User: The target is a carrier domain-containing protein from the Rhizobium/Agrobacterium group, possibly a single domain of it, and the binder is an antibody Fv.

Target sequence: MLDVRSIIRFSLEQSGLGPTRIAEVLAGSQMFGATGILNSLELVHFVARLSEELNIDVFTFMSDLDITSSTAFQSIDDLSRFIESKVNRAA

Starting design: VH: EVKLEESGGGLVQPGGSMKLSCAASGFTFSDQAMNWVRQSPEKGLEWVAEIRNKAQNYAIYYAESVKERFTILRDDSKSSVYLQMNSLRAEDTGIYYCSRAIEIPDYGISLGMDVWGAGTTVTVSS VL: DIQMTQSPTSLSASVGETVTITCRTSENVFLFFTWYQQKQGKSPQVLVYNADNLGDGVPSRFSGSGSGTQYSLKINSLQPEDFGTYYCQHIGEYSTTFGGGTKLEIK

In silico complex, binder last:
């Protein structure tokens, strides 16, 4: 059973964010965008770590993200649903 | 203090060969991917080749325009990257820069090129 | 193959003006986008990498933005040292491509 939210938390911890910003993300704050917790460099680092933890090729994973619509990064719940849809289809 | 210095350019006839060198200093060369980029008035900036570090198995990539004619090499013990150019054509004329990739640590993902040399000029002409 | 369209090819502006240079890609490039400045007779220097991160020592009057297939470089309050040629770059896994360049000239 894959625990997507635990993987997200671990990936945030490993990407160099401090505990306050991690807590804000885990509470549902917008992750990326004008008011997002992560800047673009932090986001790319986080996505790279996340792809490593999920054992998915990083460029394939990023190509499946729709950064223009930003729906996956509006909240941790949105990102969790995106990840679950990709992992469950691959399985 | 971070510096890249190219050498080896000059005049060469079509069909000839030439080897460019790039000496690096001021950073841990063996941890970095390195690139060659050339520039001409007709084409502007044109990426030529990349060689990645040991952690990425020294993976090598070439632009289609130079594939099978050019060879990129590195020598980590000399902090140097090289470009062997064979079967040179007039369109290979330009200024050749070596550059250091900006990378996400531990992942080998390039974000661009932060350090460039001053360049060495290659002229392929009869 | 990813095609890059950089516009305008040339631009005349006065000191103190604000200008914007744009690059469009044929496919989404997920923030793997970088801008360079090249002054005449010099090598390129990174300005903005990963779409919106300023390079070391780059003045804050430079800013990058964009996502997907469109990326822009904005220069607020032009200074005399800002005139030169600007290039965008897309970075892929196996290759990279530069835009055709924008020559920024004093009006």
């Amino acid at each position: 059973m894959l625990d997507v939210r635990s993987i997200i938390r671990f990936s945030l911890e490993q990407s160099g964010l401090g505990p306050t910003r991690i807590a804000e993300v885990l509470a549902g704050s917008q992750m990326f965008g004008a008011t997002g917790i992560l800047n673009s460099l932090e986001l790319v680092h986080f996505v790279a770590r996340l792809s490593e933890e999920l054992n998915i090729d990083v460029f394939t994973f990023m190509s499946d993200l729709d950064i223009t619509s930003s729906t996956a990064f509006q909240s941790i719940d949105d990102l969790s649903r995106f990840i679950e849809s990709k992992v469950n289809r691959a399985a | 203090e971070v510096k890249l210095e190219e050498s080896g350019g000059g005049l060469v006839q079509p069909g000839g060969s030439m080897k460019l060198s790039c000496a690096a200093s001021g950073f841990t060369f063996s941890d970095q991917a390195m690139n060659w980029v050339r520039q001409s008035p007709e084409k502007g900036l044109e990426w030529v080749a990349e060689i990645r570090n040991k952690a990425q198995n020294y993976a090598i990539y070439y632009a289609e325009s130079v594939k099978e004619r050019f060879t990129i090499l590195r020598d980590d013990s000399k902090s140097s990257v090289y470009l062997q150019m064979n079967s040179l054509r007039a369109e290979d004329t330009g200024i050749y820069y070596c550059s250091r990739a900006i990378e996400i640590p531990d992942y080998g993902i390039s974000l661009g090129m932060d350090v460039w040399g001053a360049g060495t000029t290659v002229t392929v002409s009869s | 193959d990813i095609q890059m369209t950089q516009s305008p090819t040339s631009l005349s502006a006065s000191v103190g003006e604000t200008v914007t240079i744009t690059c469009r890609t044929s496919e989404n490039v997920f923030l793997f986008f970088t801008w360079y400045q090249q002054k005449q007779g010099k090598s390129p220097q990174v300005l903005v990498y990963n779409a919106d991160n300023l390079g070391d020592g780059v003045p804050s009057r430079f800013s990058g933005s964009g996502s997907g297939t469109q990326y822009s470089l904005k220069i607020n309050s032009l200074q005399p040292e800002d005139f030169g040629t600007y290039y965008c770059q897309h970075i892929g896994e196996y290759s990279t491509t530069f835009g055709g360049g924008t020559k920024l000239e004093i009006k």

What is the site like?

Expert: It is mostly helical, with hydrophobic L41, V44, F59 and M62 alongside polar S40, H45, R49 and E52. Loops contribute F32, D57 and I67. Numbering is sequential along each chain; binder residues carry VH or VL, and all others are the target's. The structures and binding effects are model predictions, so experiments might show something different.

User: What does VL E93D, in CDR-L3, do?

Expert: Predicted binding is reduced. The mutation shortens the side chain and keeps its negative charge. Neither this variant nor the start docks reliably, so contacts cannot explain the difference. The start remains the baseline.

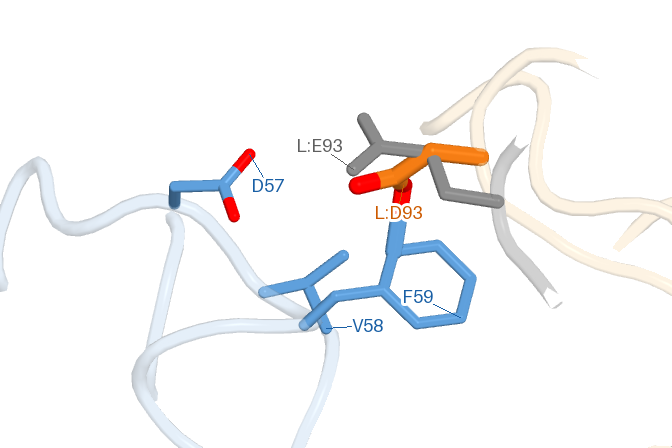
VL E93D is shown with the old side chain in gray, the new in orange, and target D57, V58 and F59 in blue. Each close-up shows one of several predicted models, with close polar atoms joined by dashes; some don't hold up in repeat predictions, and the text doesn't count them.

User: What about VL D52F, in CDR-L2, with VL E93R?

Expert: The pair is expected to enhance affinity and becomes the baseline. A defined complex emerges, with VL F52 against target F32 and S40, while VL R93 forms a salt bridge with D57 and rests on F59. Replacing an acid near D57 with a base plausibly turns repulsion into attraction, though either mutation could drive the gain.

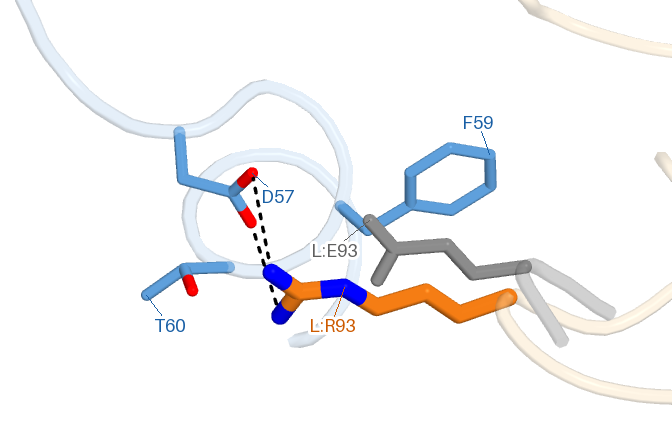
VL E93R is shown with target D57, F59 and T60.

User: And VL N50Y with VL N53S, both in CDR-L2?

Expert: Predicted binding is essentially unchanged, so the baseline stays. VL Y50 trades hydrogen bonds to S40 and the L41 backbone for packing against S40 and V44. VL S53 retains a hydrogen bond to S40 and also meets L41. The added packing may offset the lost bonds.

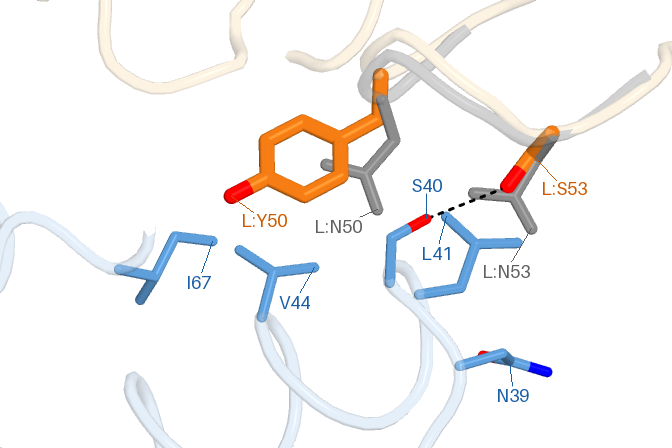
VL N50Y and VL N53S appear with target N39, S40, L41 and V44.

User: How do VH Y107F and VH I109L, in CDR-H3, fare with VL F32V, in CDR-L1?

Expert: They are predicted to be deleterious together and are dropped. VH F107 keeps its packing but loses a hydrogen bond to R49, and VH L109 loses V58. The small VL V32 leaves F59 and only grazes M62. Thinner hydrophobic coverage is a plausible cause, though no mutation is isolated.

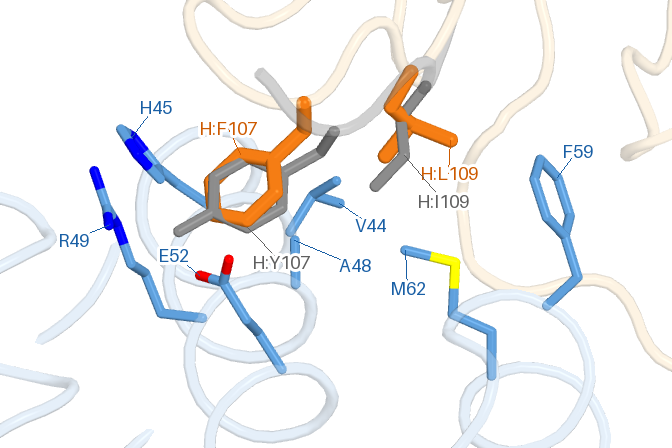
VH Y107F and VH I109L are shown with target A48, R49, E52 and F59.

User: What happens with VH L111F, in CDR-H3?

Expert: It is expected to reduce affinity, so leucine stays. The ring sits more fully against L41 and V44, but VL F30 loses L43, VL L31 loses S40, and VL N50 loses its backbone hydrogen bond to S40. Extra bulk here may shift the VL loops out of position.

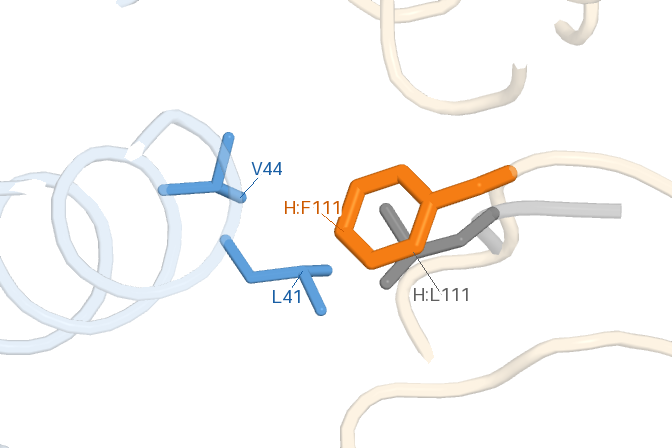
VH L111F appears beside target L41 and V44.

User: And VL F30A, in CDR-L1?

Expert: This is predicted to be neutral and is not adopted. Alanine keeps M62 but gives up L43, L65 and I67, while VL N28 gains a hydrogen bond to the S63 backbone. The ring seems dispensable in this baseline, perhaps because that bond compensates.

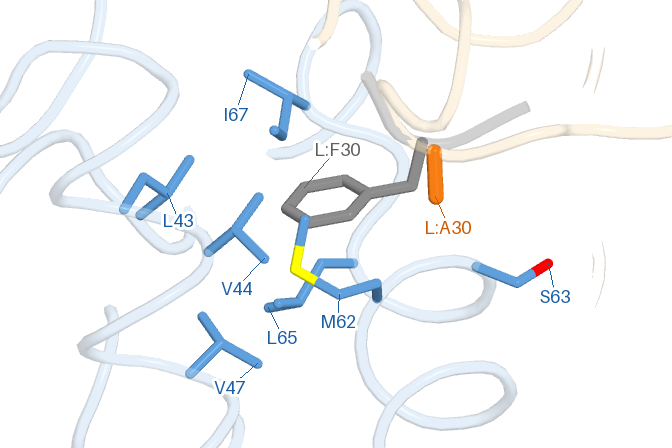
VL F30A is shown with target L43, M62, L65 and I67.

User: What about VL L31Y, in CDR-L1, with VL N50E?

Expert: Predicted binding is sharply reduced, and the variant is discarded. In the baseline, VL L31 touches S40, V44 and I67, and VL N50 hydrogen-bonds to S40 and the L41 backbone. The variant has no reliable placement, so crowding or a poorly accommodated charge near S40 is only a guess.

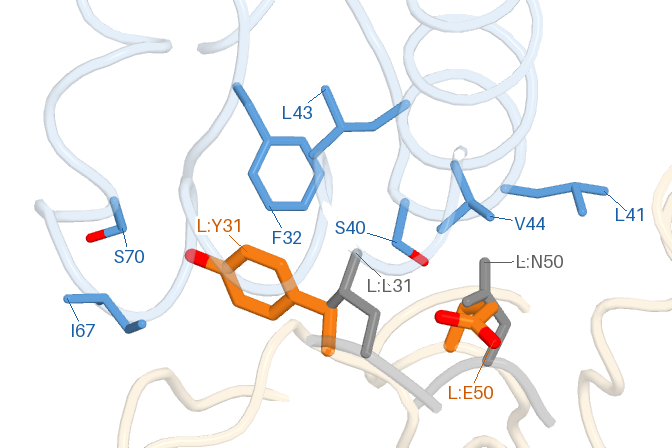
VL L31Y and VL N50E appear with target S40, L41, V44 and I67.

User: What does VL N53I do?

Expert: It is predicted to be beneficial and joins the baseline. The asparagine's hydrogen bond to S40 gives way to packing against N39 and L41. Covering the nonpolar L41 side chain may be worth more than a bond that water can also supply.

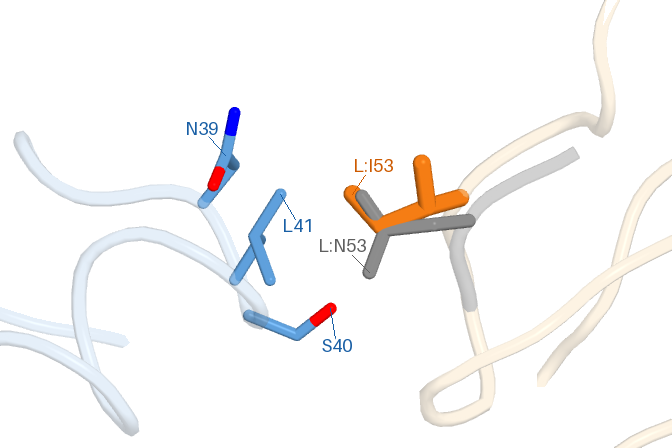
VL N53I is shown with target N39, S40 and L41.

User: How about VH Y107N with VL F30L?

Expert: Expected affinity is about the same, and neither is kept. VH N107 retains A48 but loses R49 and E52, including a hydrogen bond to the latter. VL L30 gives up V44 and a backbone hydrogen bond to D66 while reaching M62, S63 and I67. These changes may cancel, or each may matter little.

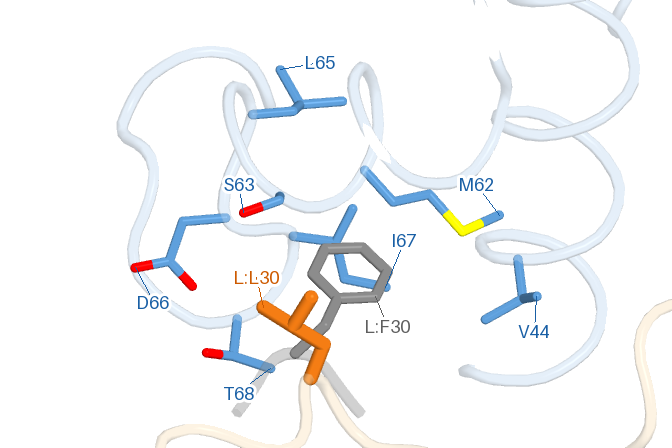
VL F30L appears with target M62, S63, D66 and I67.

User: And VL F30K, VL F32Y and VL N50K together?

Expert: They are expected to reduce affinity greatly, so the baseline holds. Both original phenylalanines lie against V44, and VL N50 bonds to S40, whereas the variant finds no dependable binding mode. Two charges and a hydroxyl may be costly to bury on this largely nonpolar surface, but their effects cannot be separated.

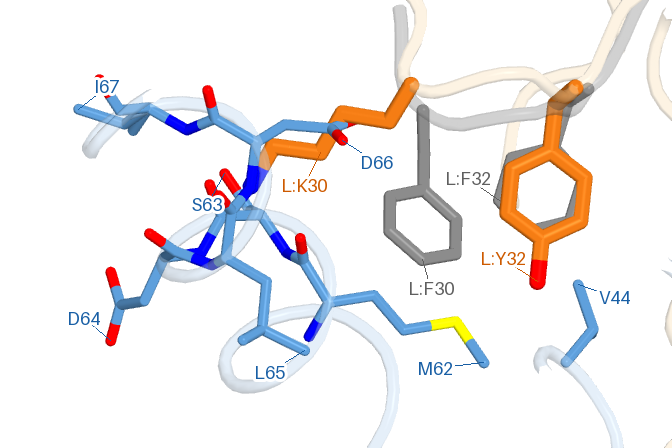
VL F32Y and VL F30K are overlaid on the baseline's pose, with target V44, M62 and D66.

User: What about VL I91P, in CDR-L3?

Expert: Predicted binding is improved, and proline is carried forward. Neither side chain makes lasting contact with the target, but VH I109 gains packing against V44. Proline restricts the backbone and may help shape the neighboring loops, an indirect effect the contacts cannot confirm.

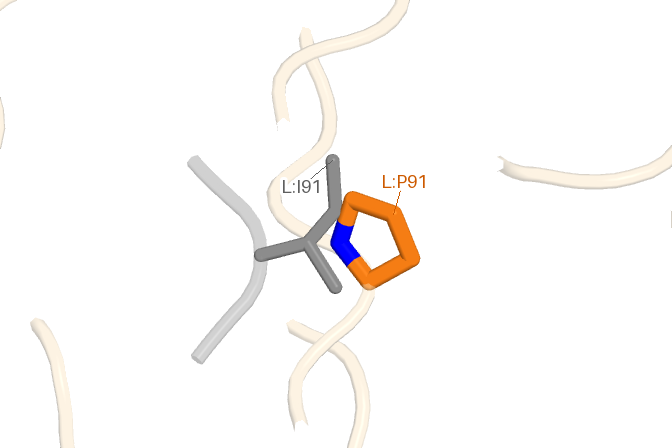
VL I91P is shown with no target residue near enough to draw.

User: How does VH I104L, in CDR-H3, fare with VL F30I and VL R93K?

Expert: The combination is predicted to be strongly deleterious and is dropped. VH L104 still meets V44 and H45, and VL I30 sits more firmly on M62. However, VL K93 lacks the D57 salt bridge despite its charge, and VH I109 loses V44. Arginine's reach and geometry may matter, though this variant does not isolate them.

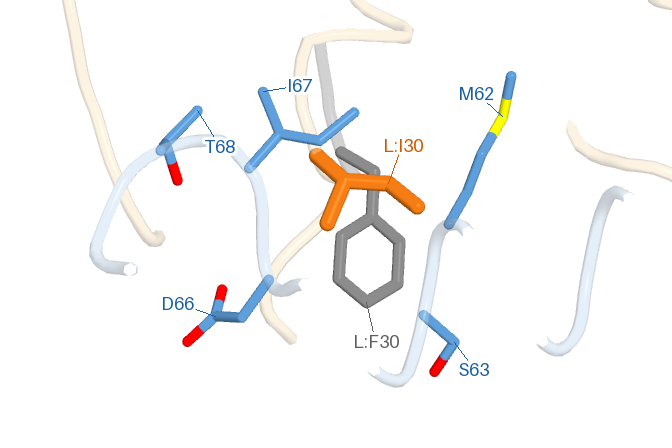
VL F30I appears with target M62, S63, I67 and T68.

User: And VH I104H alone?

Expert: Predicted binding is greatly reduced, so isoleucine stays. It lies against V44 and H45, whereas the histidine variant has no well-defined placement. A flat, polar ring probably suits this spot poorly compared with an aliphatic side chain.

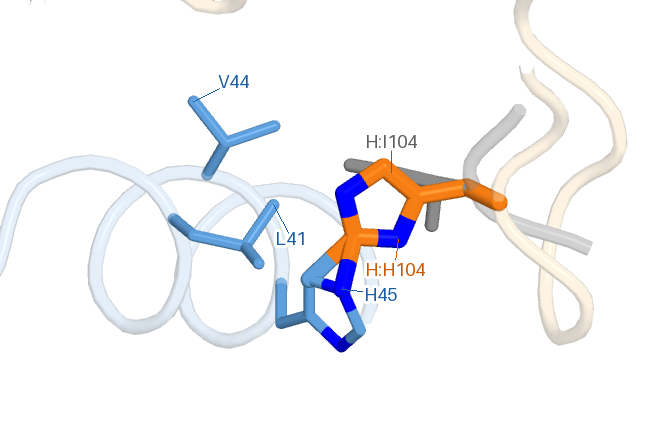
VH I104H is shown with target L41, V44 and H45.

User: What about VH I109M, VL F32L and VL R93Y?

Expert: This variant is expected to reduce affinity and is not kept. VH M109 exchanges V44 for V58 and M62, while VL L32 keeps V44 but loses F59 and M62. VL Y93 still rests on F59 but cannot form the D57 salt bridge. These losses may outweigh the gains, which include a salt bridge from VH D106 to R49.

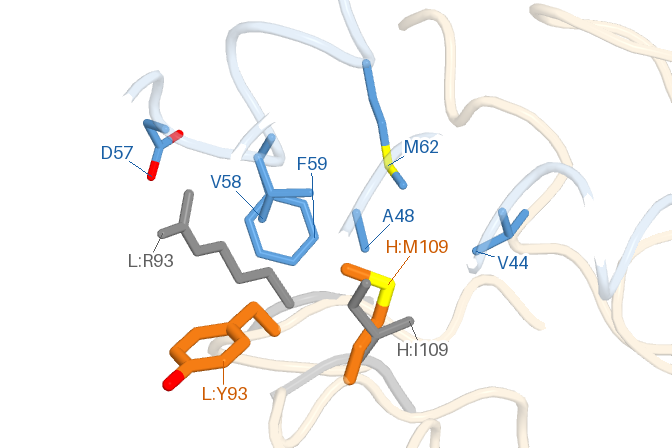
VH I109M and VL R93Y appear with target D57, V58, F59 and M62.

User: And VH Y107F, VL F32L and VL F52Y?

Expert: Together they are predicted to be beneficial and form the new baseline. VH F107 loses the hydrogen bond to E52 but lies along A48, R49 and E52. VL L32 keeps V44 and M62 while losing F59, and VL Y52 retains target F32 and S40. Elsewhere, VH I104 gains L41, VL F30 gains V47, and VL N28 bonds to the M62 backbone, suggesting a better overall fit. Two of these mutations also occur in variants with reduced predicted binding, so context may matter, and none earns individual credit.

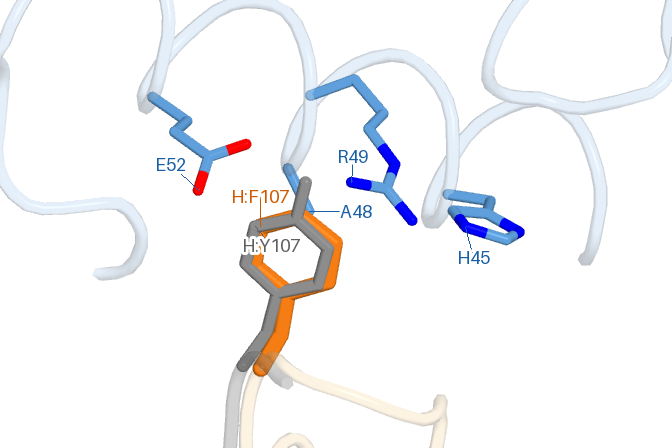
VH Y107F is shown with target H45, A48, R49 and E52.

User: What does VL L32S do?

Expert: A large reduction in affinity is expected, so leucine remains. It covers V44 and M62, and with serine the complex is no longer reliably placed. A small polar residue probably leaves that hydrophobic patch unfilled.

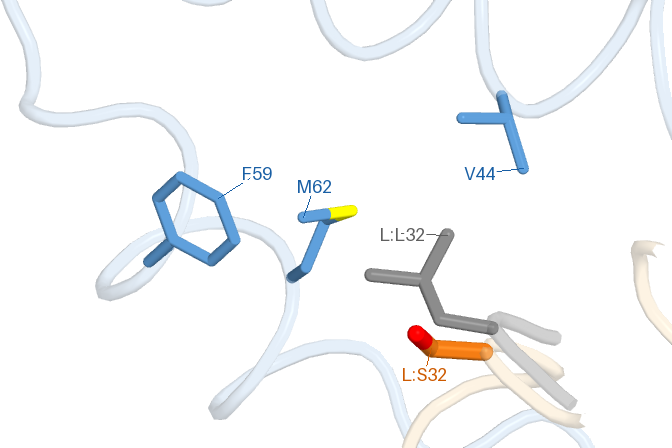
VL L32S is overlaid on the baseline's pose, with target V44, F59 and M62.

User: Which design is best overall, and what does this target want?

Expert: The best carries VH Y107F with VL F32L, VL D52Y, VL N53I, VL I91P and VL E93R. Its predicted binding is greatly improved over the start, and its interface is modelled with confidence.

Final design: VH: EVKLEESGGGLVQPGGSMKLSCAASGFTFSDQAMNWVRQSPEKGLEWVAEIRNKAQNYAIYYAESVKERFTILRDDSKSSVYLQMNSLRAEDTGIYYCSRAIEIPDFGISLGMDVWGAGTTVTVSS VL: DIQMTQSPTSLSASVGETVTITCRTSENVFLLFTWYQQKQGKSPQVLVYNAYILGDGVPSRFSGSGSGTQYSLKINSLQPEDFGTYYCQHPGRYSTTFGGGTKLEIK

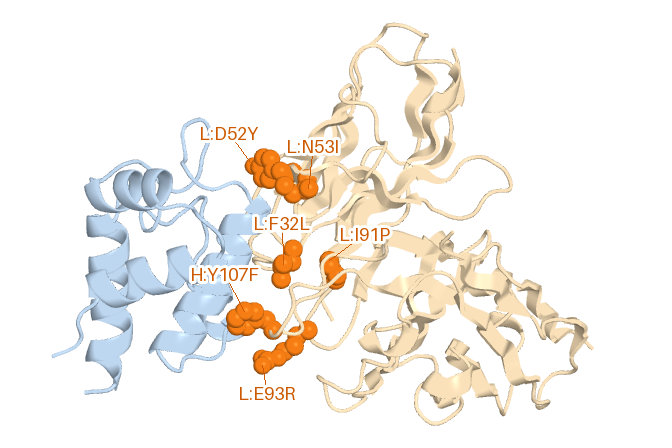
The whole complex shows the target in pale blue and the binder in pale orange, with side chains that differ from the start as orange spheres.

The predictions favor aliphatic side chains over the patch formed by L41, V44, F59 and M62, supplied by VH I104, VH I109, VH L111, VL L32 and VL I53. Around it, they favor VL R93 paired with D57, an aromatic at VL 52 against target F32, and proline at VL 91, which seems to act indirectly. VL N50 hydrogen-bonds to S40, and VH D106 pairs with R49. VL F30 and VH F107 add packing, although smaller replacements are tolerated in earlier baselines.

They disfavor histidine at VH 104, serine at VL 32 and a bulky ring at VH 111. Less certainly, since the evidence comes from combined mutations, they also disfavor either charge at VL 50 and replacing the arginine at VL 93.